User: What is the target, and where does this nanobody sit on it?

Target sequence: MGSFKKYNTVRDFQDSTHVLKLVYPGVGDTGETLTIRSQYSKEFREAKARATRQISTLTIARKGKDLADDEVKLIEDTQFAALIAGWSFEEECTVENIIEFLDANPQVYDLINTTAAQDTLFLKKPAKK

Starting nanobody: QVQLVESGGGPVEAGGSLRLSCAASGRTNFIQAMAWFRQAPGKEREFLSVLFVLAGDASIADSVKGRFTMSRDPAKITVYLQMNGLKPEDTAVYYCAAATFVDGDLEEFLLTFSDWGQGTQVTVSS

This is the structural model for those sequences.
């Protein structure tokens, strides 16, 4: 049995991104790309922590009332946007622009999720079989 | 990027009423809250009220509770401050502000208002 210390993936998830080509049915290759972080990236972990604090902040500001669905959605979308490190579009890759793009292109949401969860796109060492 | 334009200020006699408006334009879909503040000459800016745009409810500062009411136009991102029973002490520049993303700090969990209007003057004569 080997040492668990030989197995270390955190740096790979933190240091790597994946370029996703946007291919639309009927259109084909759009010529545009998204640069995607792993779901285990530092940026996404920090975004999850910020979302928790935002929920707490709004709850306190609203004197303990339940958040409205749209308040939760905006916090969750802001968290999700952290998976996108960049893109080829001419618009600046900001949280606001990312949310606007995904609202207009809901099918891309699932593509980003699938990409961010696919560990082999971010690991530098060969996976053991 | 939200632009805010206040209106409805002006002179009024003590005991009178005014209704201030603040119209938001630009990327209004990302506004979480809108607020009213005021600043009298030589004084620090004072919070008056906040309305949570996505939830629809409002909160009023104790100093003006019972006299001031905040509301919104449901068709637009336009908020109002109804001011009744005005006193000379209410003389100030009134500002509208917007918070587009709420972020709490570890100490206070305060709303951050990133966008501000230019203000509208309210002058209450005795």
């Amino acid at each position: 049995m080997g040492s668990f210390k030989k197995y270390n993936t955190v740096r790979d998830f933190q240091d790597s991104t994946h370029v996703l080509k946007l291919v639309y049915p009927g259109v084909g290759d759009t010529g545009e790309t998204l640069t995607i972080r792993s779901q285990y990236s530092k940026e996404f972990r920090e975004a999850k922590a910020r979302a928790t604090r935002q929920i707490s902040t709004l709850t306190i500001a609203r004197k303990g009332k339940d958040l409205a669905d749209d308040e939760v959605k905006l916090i969750e979308d802001t968290q999700f946007a952290a998976l996108i490190a960049g893109w080829s579009f001419e618009e600046e890759c900001t949280v606001e622009n990312i949310i606007e793009f995904l609202d207009a292109n809901p099918q891309v949401y699932d593509l980003i999720n699938t990409t961010a969860a696919q560990d082999t796109l971010f690991l530098k060492k060969p996976a053991k079989k | 990027q939200v632009q805010l334009v206040e209106s409805g200020g002006g002179p009024v006699e003590a005991g009178g009423s005014l209704r201030l408006s603040c119209a938001a334009s630009g990327r209004t879909n990302f506004i979480q809250a809108m607020a009213w503040f005021r600043q009298a000459p030589g004084k620090e800016r004072e919070f008056l009220s906040v309305l949570f745009v996505l939830a629809g409810d409002a909160s009023i500062a104790d100093s003006v509770k019972g006299r001031f009411t905040m509301s919104r136009d449901p068709a637009k991102i336009t908020v109002y401050l109804q001011m009744n029973g005005l006193k000379p002490e209410d003389t100030a520049v009134y500002y509208c502000a917007a918070a587009t993303f709420v972020d709490g700090d570890l100490e206070e969990f305060l709303l951050t208002f990133s966008d501000w209007g230019q203000g509208t003057q309210v002058t209450v004569s005795s």

Reply: The target is a tape measure chaperone. The modelled site is mostly helical and mixes hydrophobic, polar and charged side chains. All structures, and all verdicts on whether binding rises, falls or holds, are computed rather than measured.

User: Does the nanobody mutant with F52D, L54I and G104E retain less affinity than the starting design?

Reply: Yes, it is predicted to retain far less. In the starting binder, F52 in CDR2 rests against target L58, A61 and R62, L54 meets target D70 and E71, and G104 has no stable contact. The mutant cannot be placed reliably. Putting a charge against a largely nonpolar patch is a plausible cause, but the substitutions are not separated.

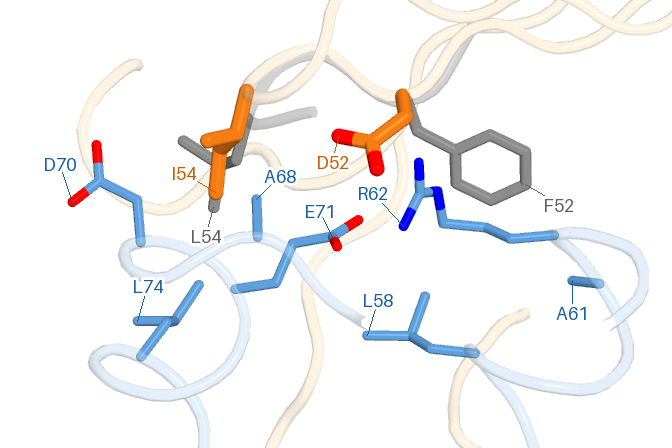
F52D and L54I are overlaid on the earlier pose, with old side chains gray, new ones orange and target residues, including L58, R62 and E71, blue. Throughout, dashed lines are the polar contacts of just the one model drawn; some don't hold up in repeat predictions, and the text doesn't count them.

User: What's the likely effect of F30H?

Reply: Likely a loss in binding. F30 in CDR1 lies against target L74, E96 and I99, whereas histidine keeps only E96. Binder L106 gains contact with target R53, but that apparently cannot make up for the lost hydrophobic packing.

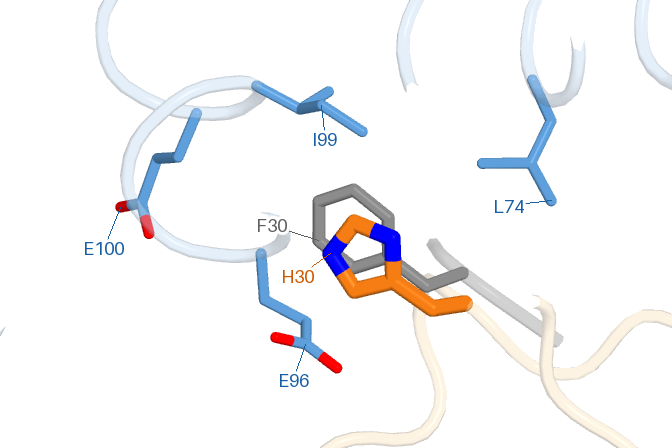
F30H is shown with target L74, E96 and I99.

User: True or false: F52T with S59E changes binding very little.

Reply: False; predicted binding deteriorates sharply. Threonine removes the ring that covers target L58, A61 and R62, and glutamate adds a charge where S59 only grazes target K63. No dependable pose emerges, so blaming the missing ring is an inference.

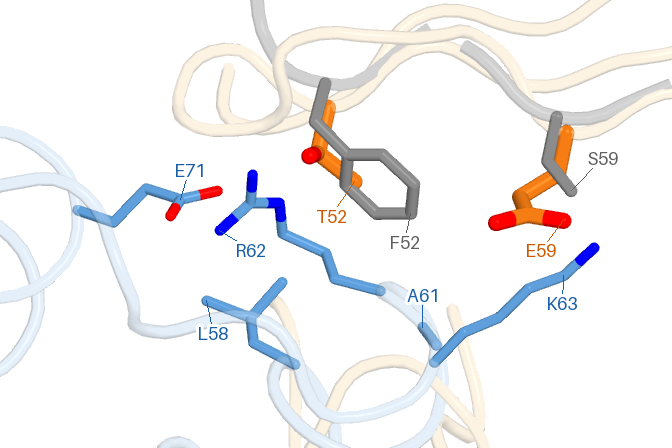
F52T and S59E are overlaid on the earlier pose beside target L58, A61, R62 and K63.

User: Judge the Q32L mutant: does binding drop?

Reply: No, it is predicted to climb. This CDR1 side chain moves from target L74 to L58, and binder L106 picks up target T57. Leucine probably suits these nonpolar neighbours better than glutamine. The Q32L mutant becomes the current lead.

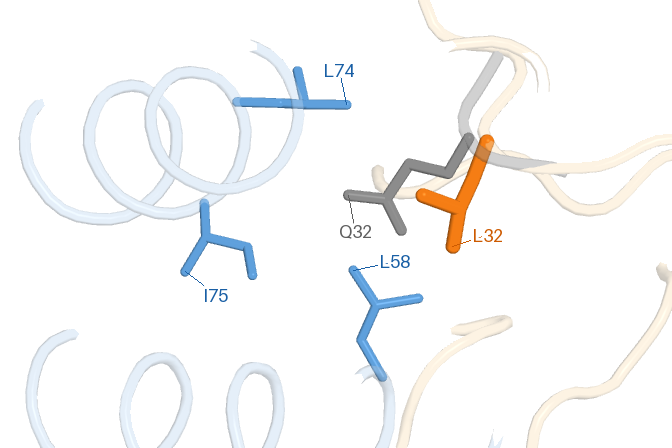
Q32L is shown with target L58, L74 and I75.

User: Does adding N29R and L54F leave less affinity than the current lead has?

Reply: Yes, predicted affinity falls. R29 in CDR1 forms a salt bridge with target D103, where asparagine had no lasting partner, and F54 adds target L74 to D70 and E71. However, binder R27 loses its salt bridge with target E100, which may outweigh those gains.

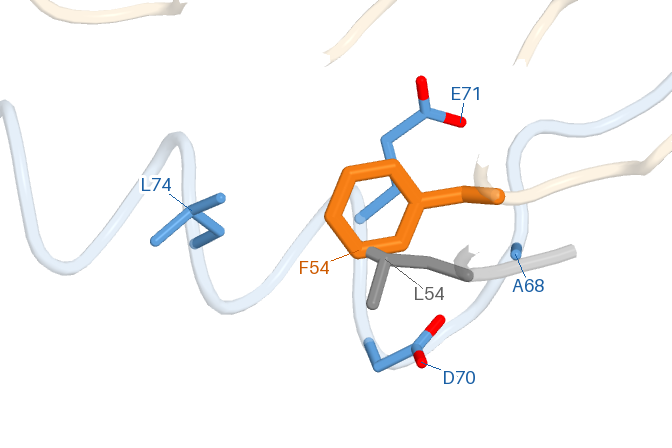
L54F is shown with target D70, E71 and L74.

User: What should I expect from L32D with F52Y?

Reply: Likely a large loss in binding. Binder L32 and F52 both lean on target L58, and the mutant has no trustworthy pose. A carboxylate and an extra hydroxyl may be poorly tolerated around that leucine, though either could be responsible.

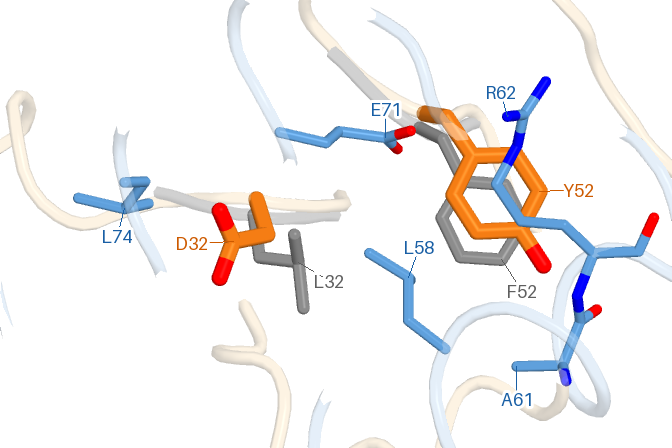
L32D and F52Y are overlaid on the earlier pose near target L58, A61 and R62.

User: True or false: N29R, L54F and T100R together make little difference.

Reply: False; predicted binding improves. T100 in CDR3 has no regular partner, but R100 forms a salt bridge with target E96, as binder R27 now does. R29 pairs with target D77 and D103 despite the like charge of target K73 nearby, and F54 meets target D70 and E71. Other contacts rearrange, with binder D57 losing target K65, for example.

Since N29R and L54F fare worse without it, T100R makes the difference in this combination, probably through charge pairing. All three join the current lead.

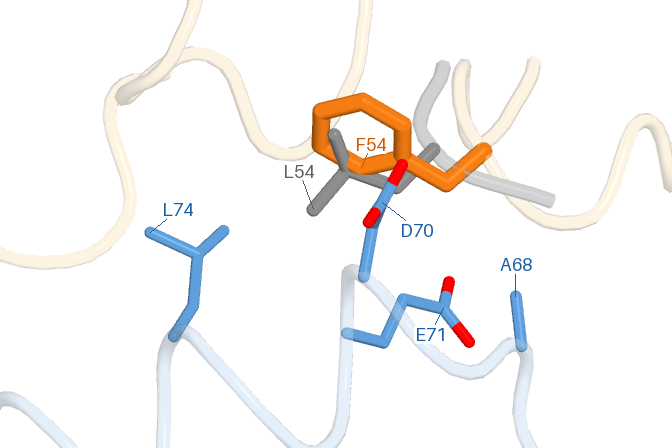
L54F is shown with target A68, D70, E71 and L74.

User: Judge R27Y with F52I: does binding drop?

Reply: Yes, it is predicted to drop steeply. Tyrosine removes the CDR1 arginine that bridges to target E96 and E100 and hydrogen-bonds to N97. Isoleucine removes the ring lying on target L58 and R62. Either could matter, and the mutant's placement is too uncertain to tell.

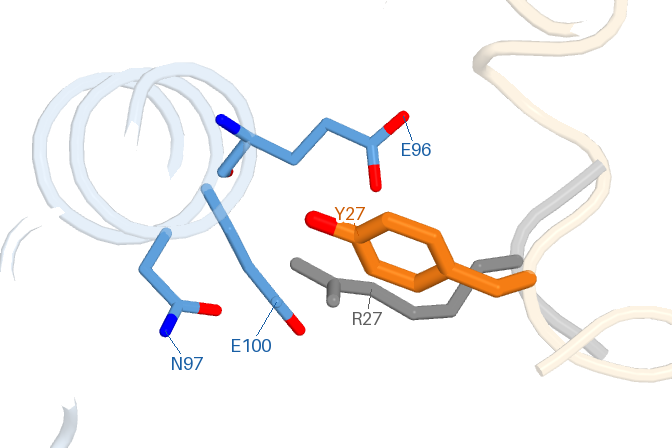
R27Y is overlaid on the earlier pose beside target E96, N97 and E100.

User: Does the A58T mutant retain less affinity than the current lead?

Reply: No, it is predicted to retain about the same. Neither side chain at this CDR2 position consistently reaches the target, and the contacts gained and lost elsewhere seem to balance. The current lead keeps alanine.

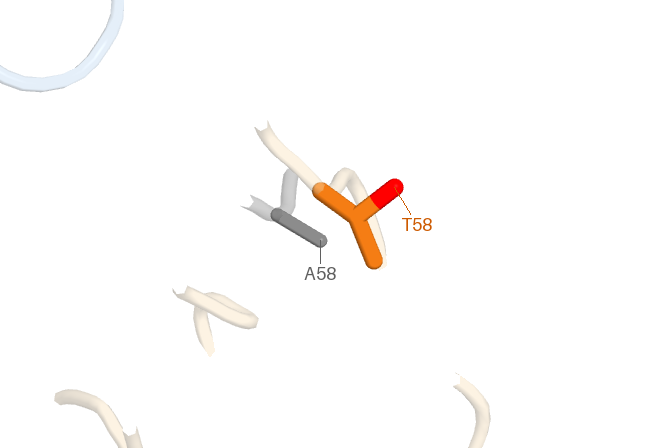
A58T is shown with no target residue close enough to draw.

User: What's the likely effect of F101R with F113K?

Reply: Likely a gain in binding. In CDR3, F101 contacts target Q54, L74, I75 and T78, while R101 merely brushes Q54. Binder position 113 has no persistent contact before or after.

The pose shifts: binder L32 meets target Q54, F52 regains target A61, D57 regains target K65, and R29 escapes target K73, although R27 loses its bonds to target E96. This resettling may explain the gain, but neither substitution can be credited alone. Both enter the current lead.

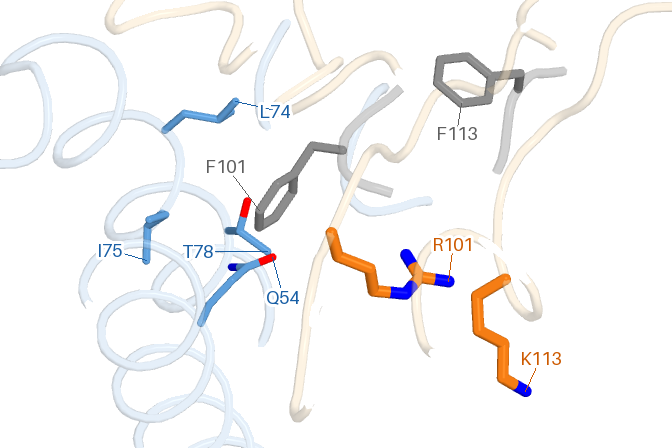
F101R and F113K are shown with target Q54, L74, I75 and T78.

User: True or false: combining L32I, V102I and G104N changes binding very little.

Reply: False; modelled binding deteriorates. L32 rests on target Q54, while I32 only skims the surface. In CDR3, positions 102 and 104 keep their backbone hydrogen bonds to target Q54 and T57, but I102 loses valine's packing against target Q54 and L58. Binder L106 also leaves target T57 and A61, suggesting that this region is sensitive to side-chain shape.

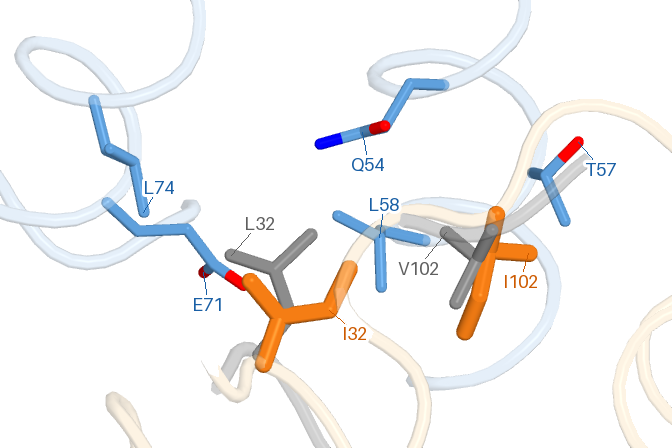
V102I and L32I are shown with target Q54, T57 and L58.

User: Judge F30L: does binding drop?

Reply: Yes, it drops in the prediction. Leucine keeps target L74 and E96 but misses I99. Binder R27 also loses target N97 and E100, and binder L32 loses target Q54. Taken with F30H, this suggests that position 30 needs both size and hydrophobicity.

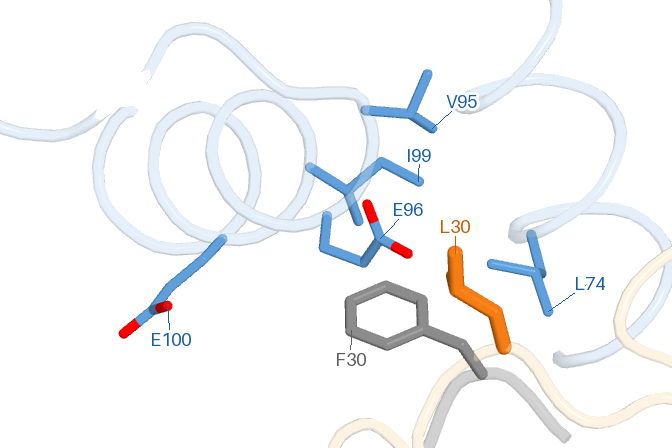
F30L is shown with target L74, E96 and I99.

User: Does the reversion F54L leave less affinity?

Reply: No, computed affinity stays about the same. Both side chains lie against target D70, E71 and L74, so the ring appears dispensable here. The current lead keeps F54.

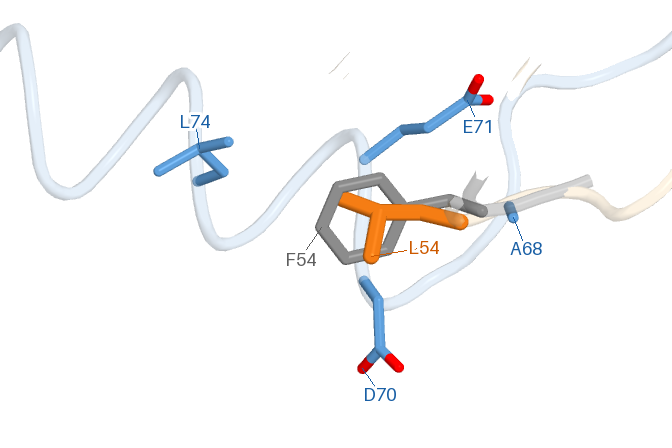
F54L is shown with target D70, E71 and L74.

User: What's the likely effect of R27Y, F30I and D57Q?

Reply: Likely a large loss in binding. Y27 contacts target I99, E100 and D103 but lacks arginine's salt bridge to E100, while I30 keeps phenylalanine's partners. In CDR2, Q57 trades salt bridges with target R62 and K65 for contact with R62 and a hydrogen bond to the target A61 backbone. Lost charge pairing may be the cause, even though binder R29 gains a bridge to target D77.

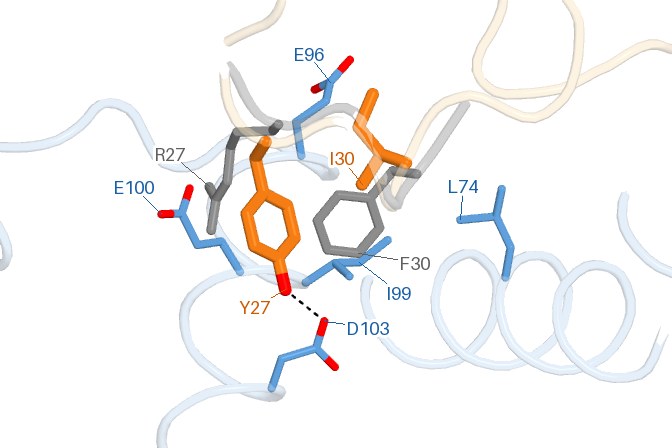
R27Y and F30I are shown near target L74, I99, E100 and D103, with the old binder overlaid on the new pose.

User: True or false: R29H with F52N hardly changes binding.

Reply: False; predicted binding deteriorates greatly. H29 gives up the salt bridge to target D103 and only grazes target L74. N52 hydrogen-bonds to target E71 instead of covering L58, A61 and R62. That polar bond seems poor compensation for the combined losses.

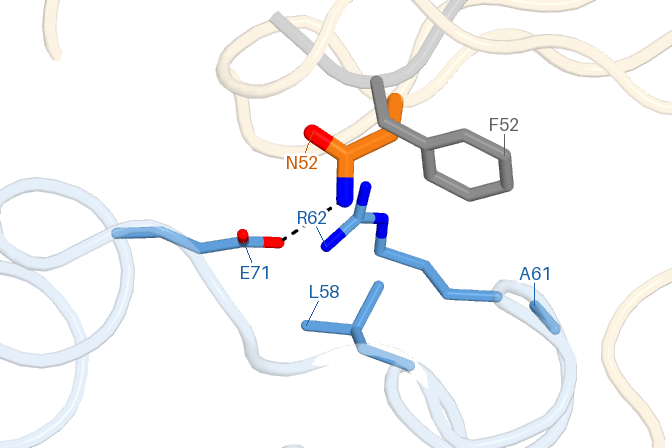
F52N is shown with target L58, A61, R62 and E71.

User: Judge the mutant with R27H, A55W and D103Y: does binding drop?

Reply: Yes, a large drop is predicted. H27 loses arginine's hold on target E96, N97 and E100. W55 in CDR2 extends beyond target R62 to D66, L67 and A68. Binder Y103 in CDR3 lies against target R50, R53 and Q54 but forfeits aspartate's salt bridge to R53, and binder D57 loses target K65. Added aromatic surface apparently cannot replace these charge pairs.

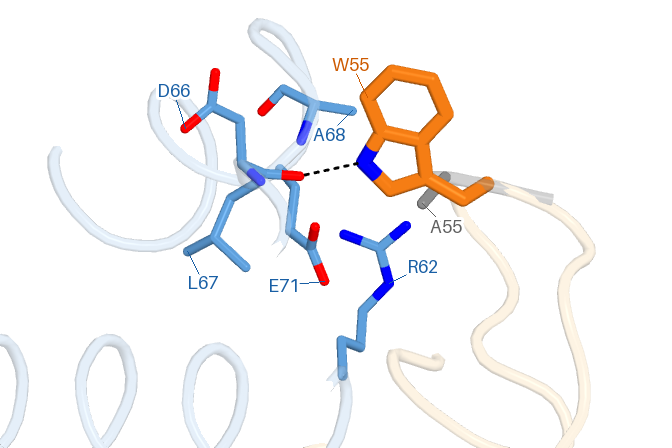
A55W is shown with target R62, D66, L67 and A68.

User: Does the mutant with A55D, V102E and L106Y retain less affinity?

Reply: Yes, far less is expected. In the current lead, A55 touches target R62, V102 sits against target Q54, T57 and L58, and L106 meets target T57 and A61. Charge or bulk may disrupt this close fit, but there is no reliable pose to show how.

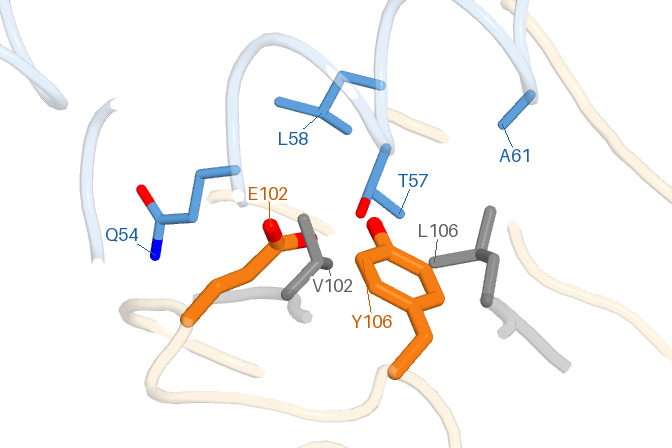
V102E and L106Y are shown with target Q54, T57, L58 and A61.

User: What's the likely effect of F52Q with D103F?

Reply: Likely a large loss in binding. Q52 keeps target R62 but releases L58 and A61. F103 lies along target R50, R53 and Q54 without the salt bridge to R53, and binder V102 and L106 lose packing too. Both the hydrophobic and the electrostatic losses may contribute.

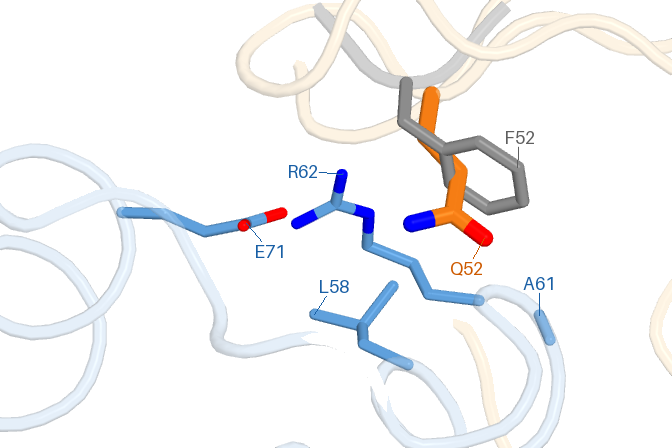
F52Q is shown with target L58, A61, R62 and E71.

User: Which design comes out best overall?

Reply: The one carrying N29R, Q32L, L54F, T100R, F101R and F113K. It is predicted to bind far better than the start, with a confidently modelled interface.

Its sequence: QVQLVESGGGPVEAGGSLRLSCAASGRTRFILAMAWFRQAPGKEREFLSVLFVFAGDASIADSVKGRFTMSRDPAKITVYLQMNGLKPEDTAVYYCAAARRVDGDLEEFLLTKSDWGQGTQVTVSS

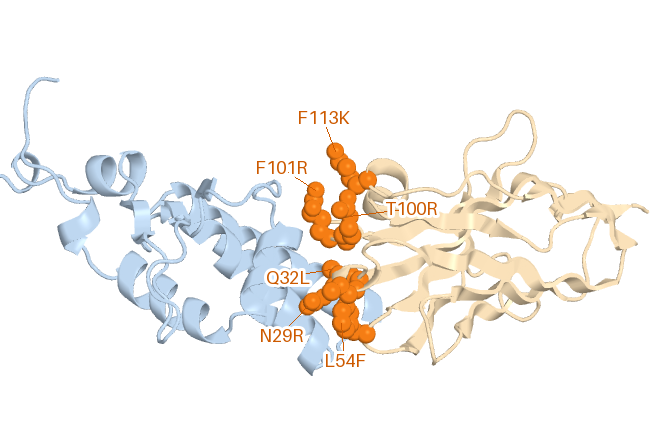
The final complex is shown with the target pale blue, the binder pale orange and side chains that differ from the start as orange spheres.

User: What does this target want from a binder?

Reply: The predictions favor a hydrophobic centre flanked by complementary charges. Binder F30 covers target L74 and I99, and outperforms histidine and leucine. Binder F52 covers target L58, A61 and R62; every mutant replacing it fares far worse, though each carries other substitutions too. Leucine is preferred to glutamine at binder position 32, while position 54 accepts leucine or phenylalanine. Binder V102 and L106 fit along the helix around target T57, supported by backbone hydrogen bonds from V102 and G104.

Around that centre, the favored design sets binder arginines 27, 29 and 100 against target E100, D103 and E96, respectively, although R29 shows no benefit of its own. Binder aspartates face the basic residues: D57 pairs with target R62 and K65, and binder D103 with target R53.

The predictions argue against putting polar or charged side chains into the hydrophobic centre, reshaping its closely fitting residues, or giving up salt bridges for extra aromatic contact.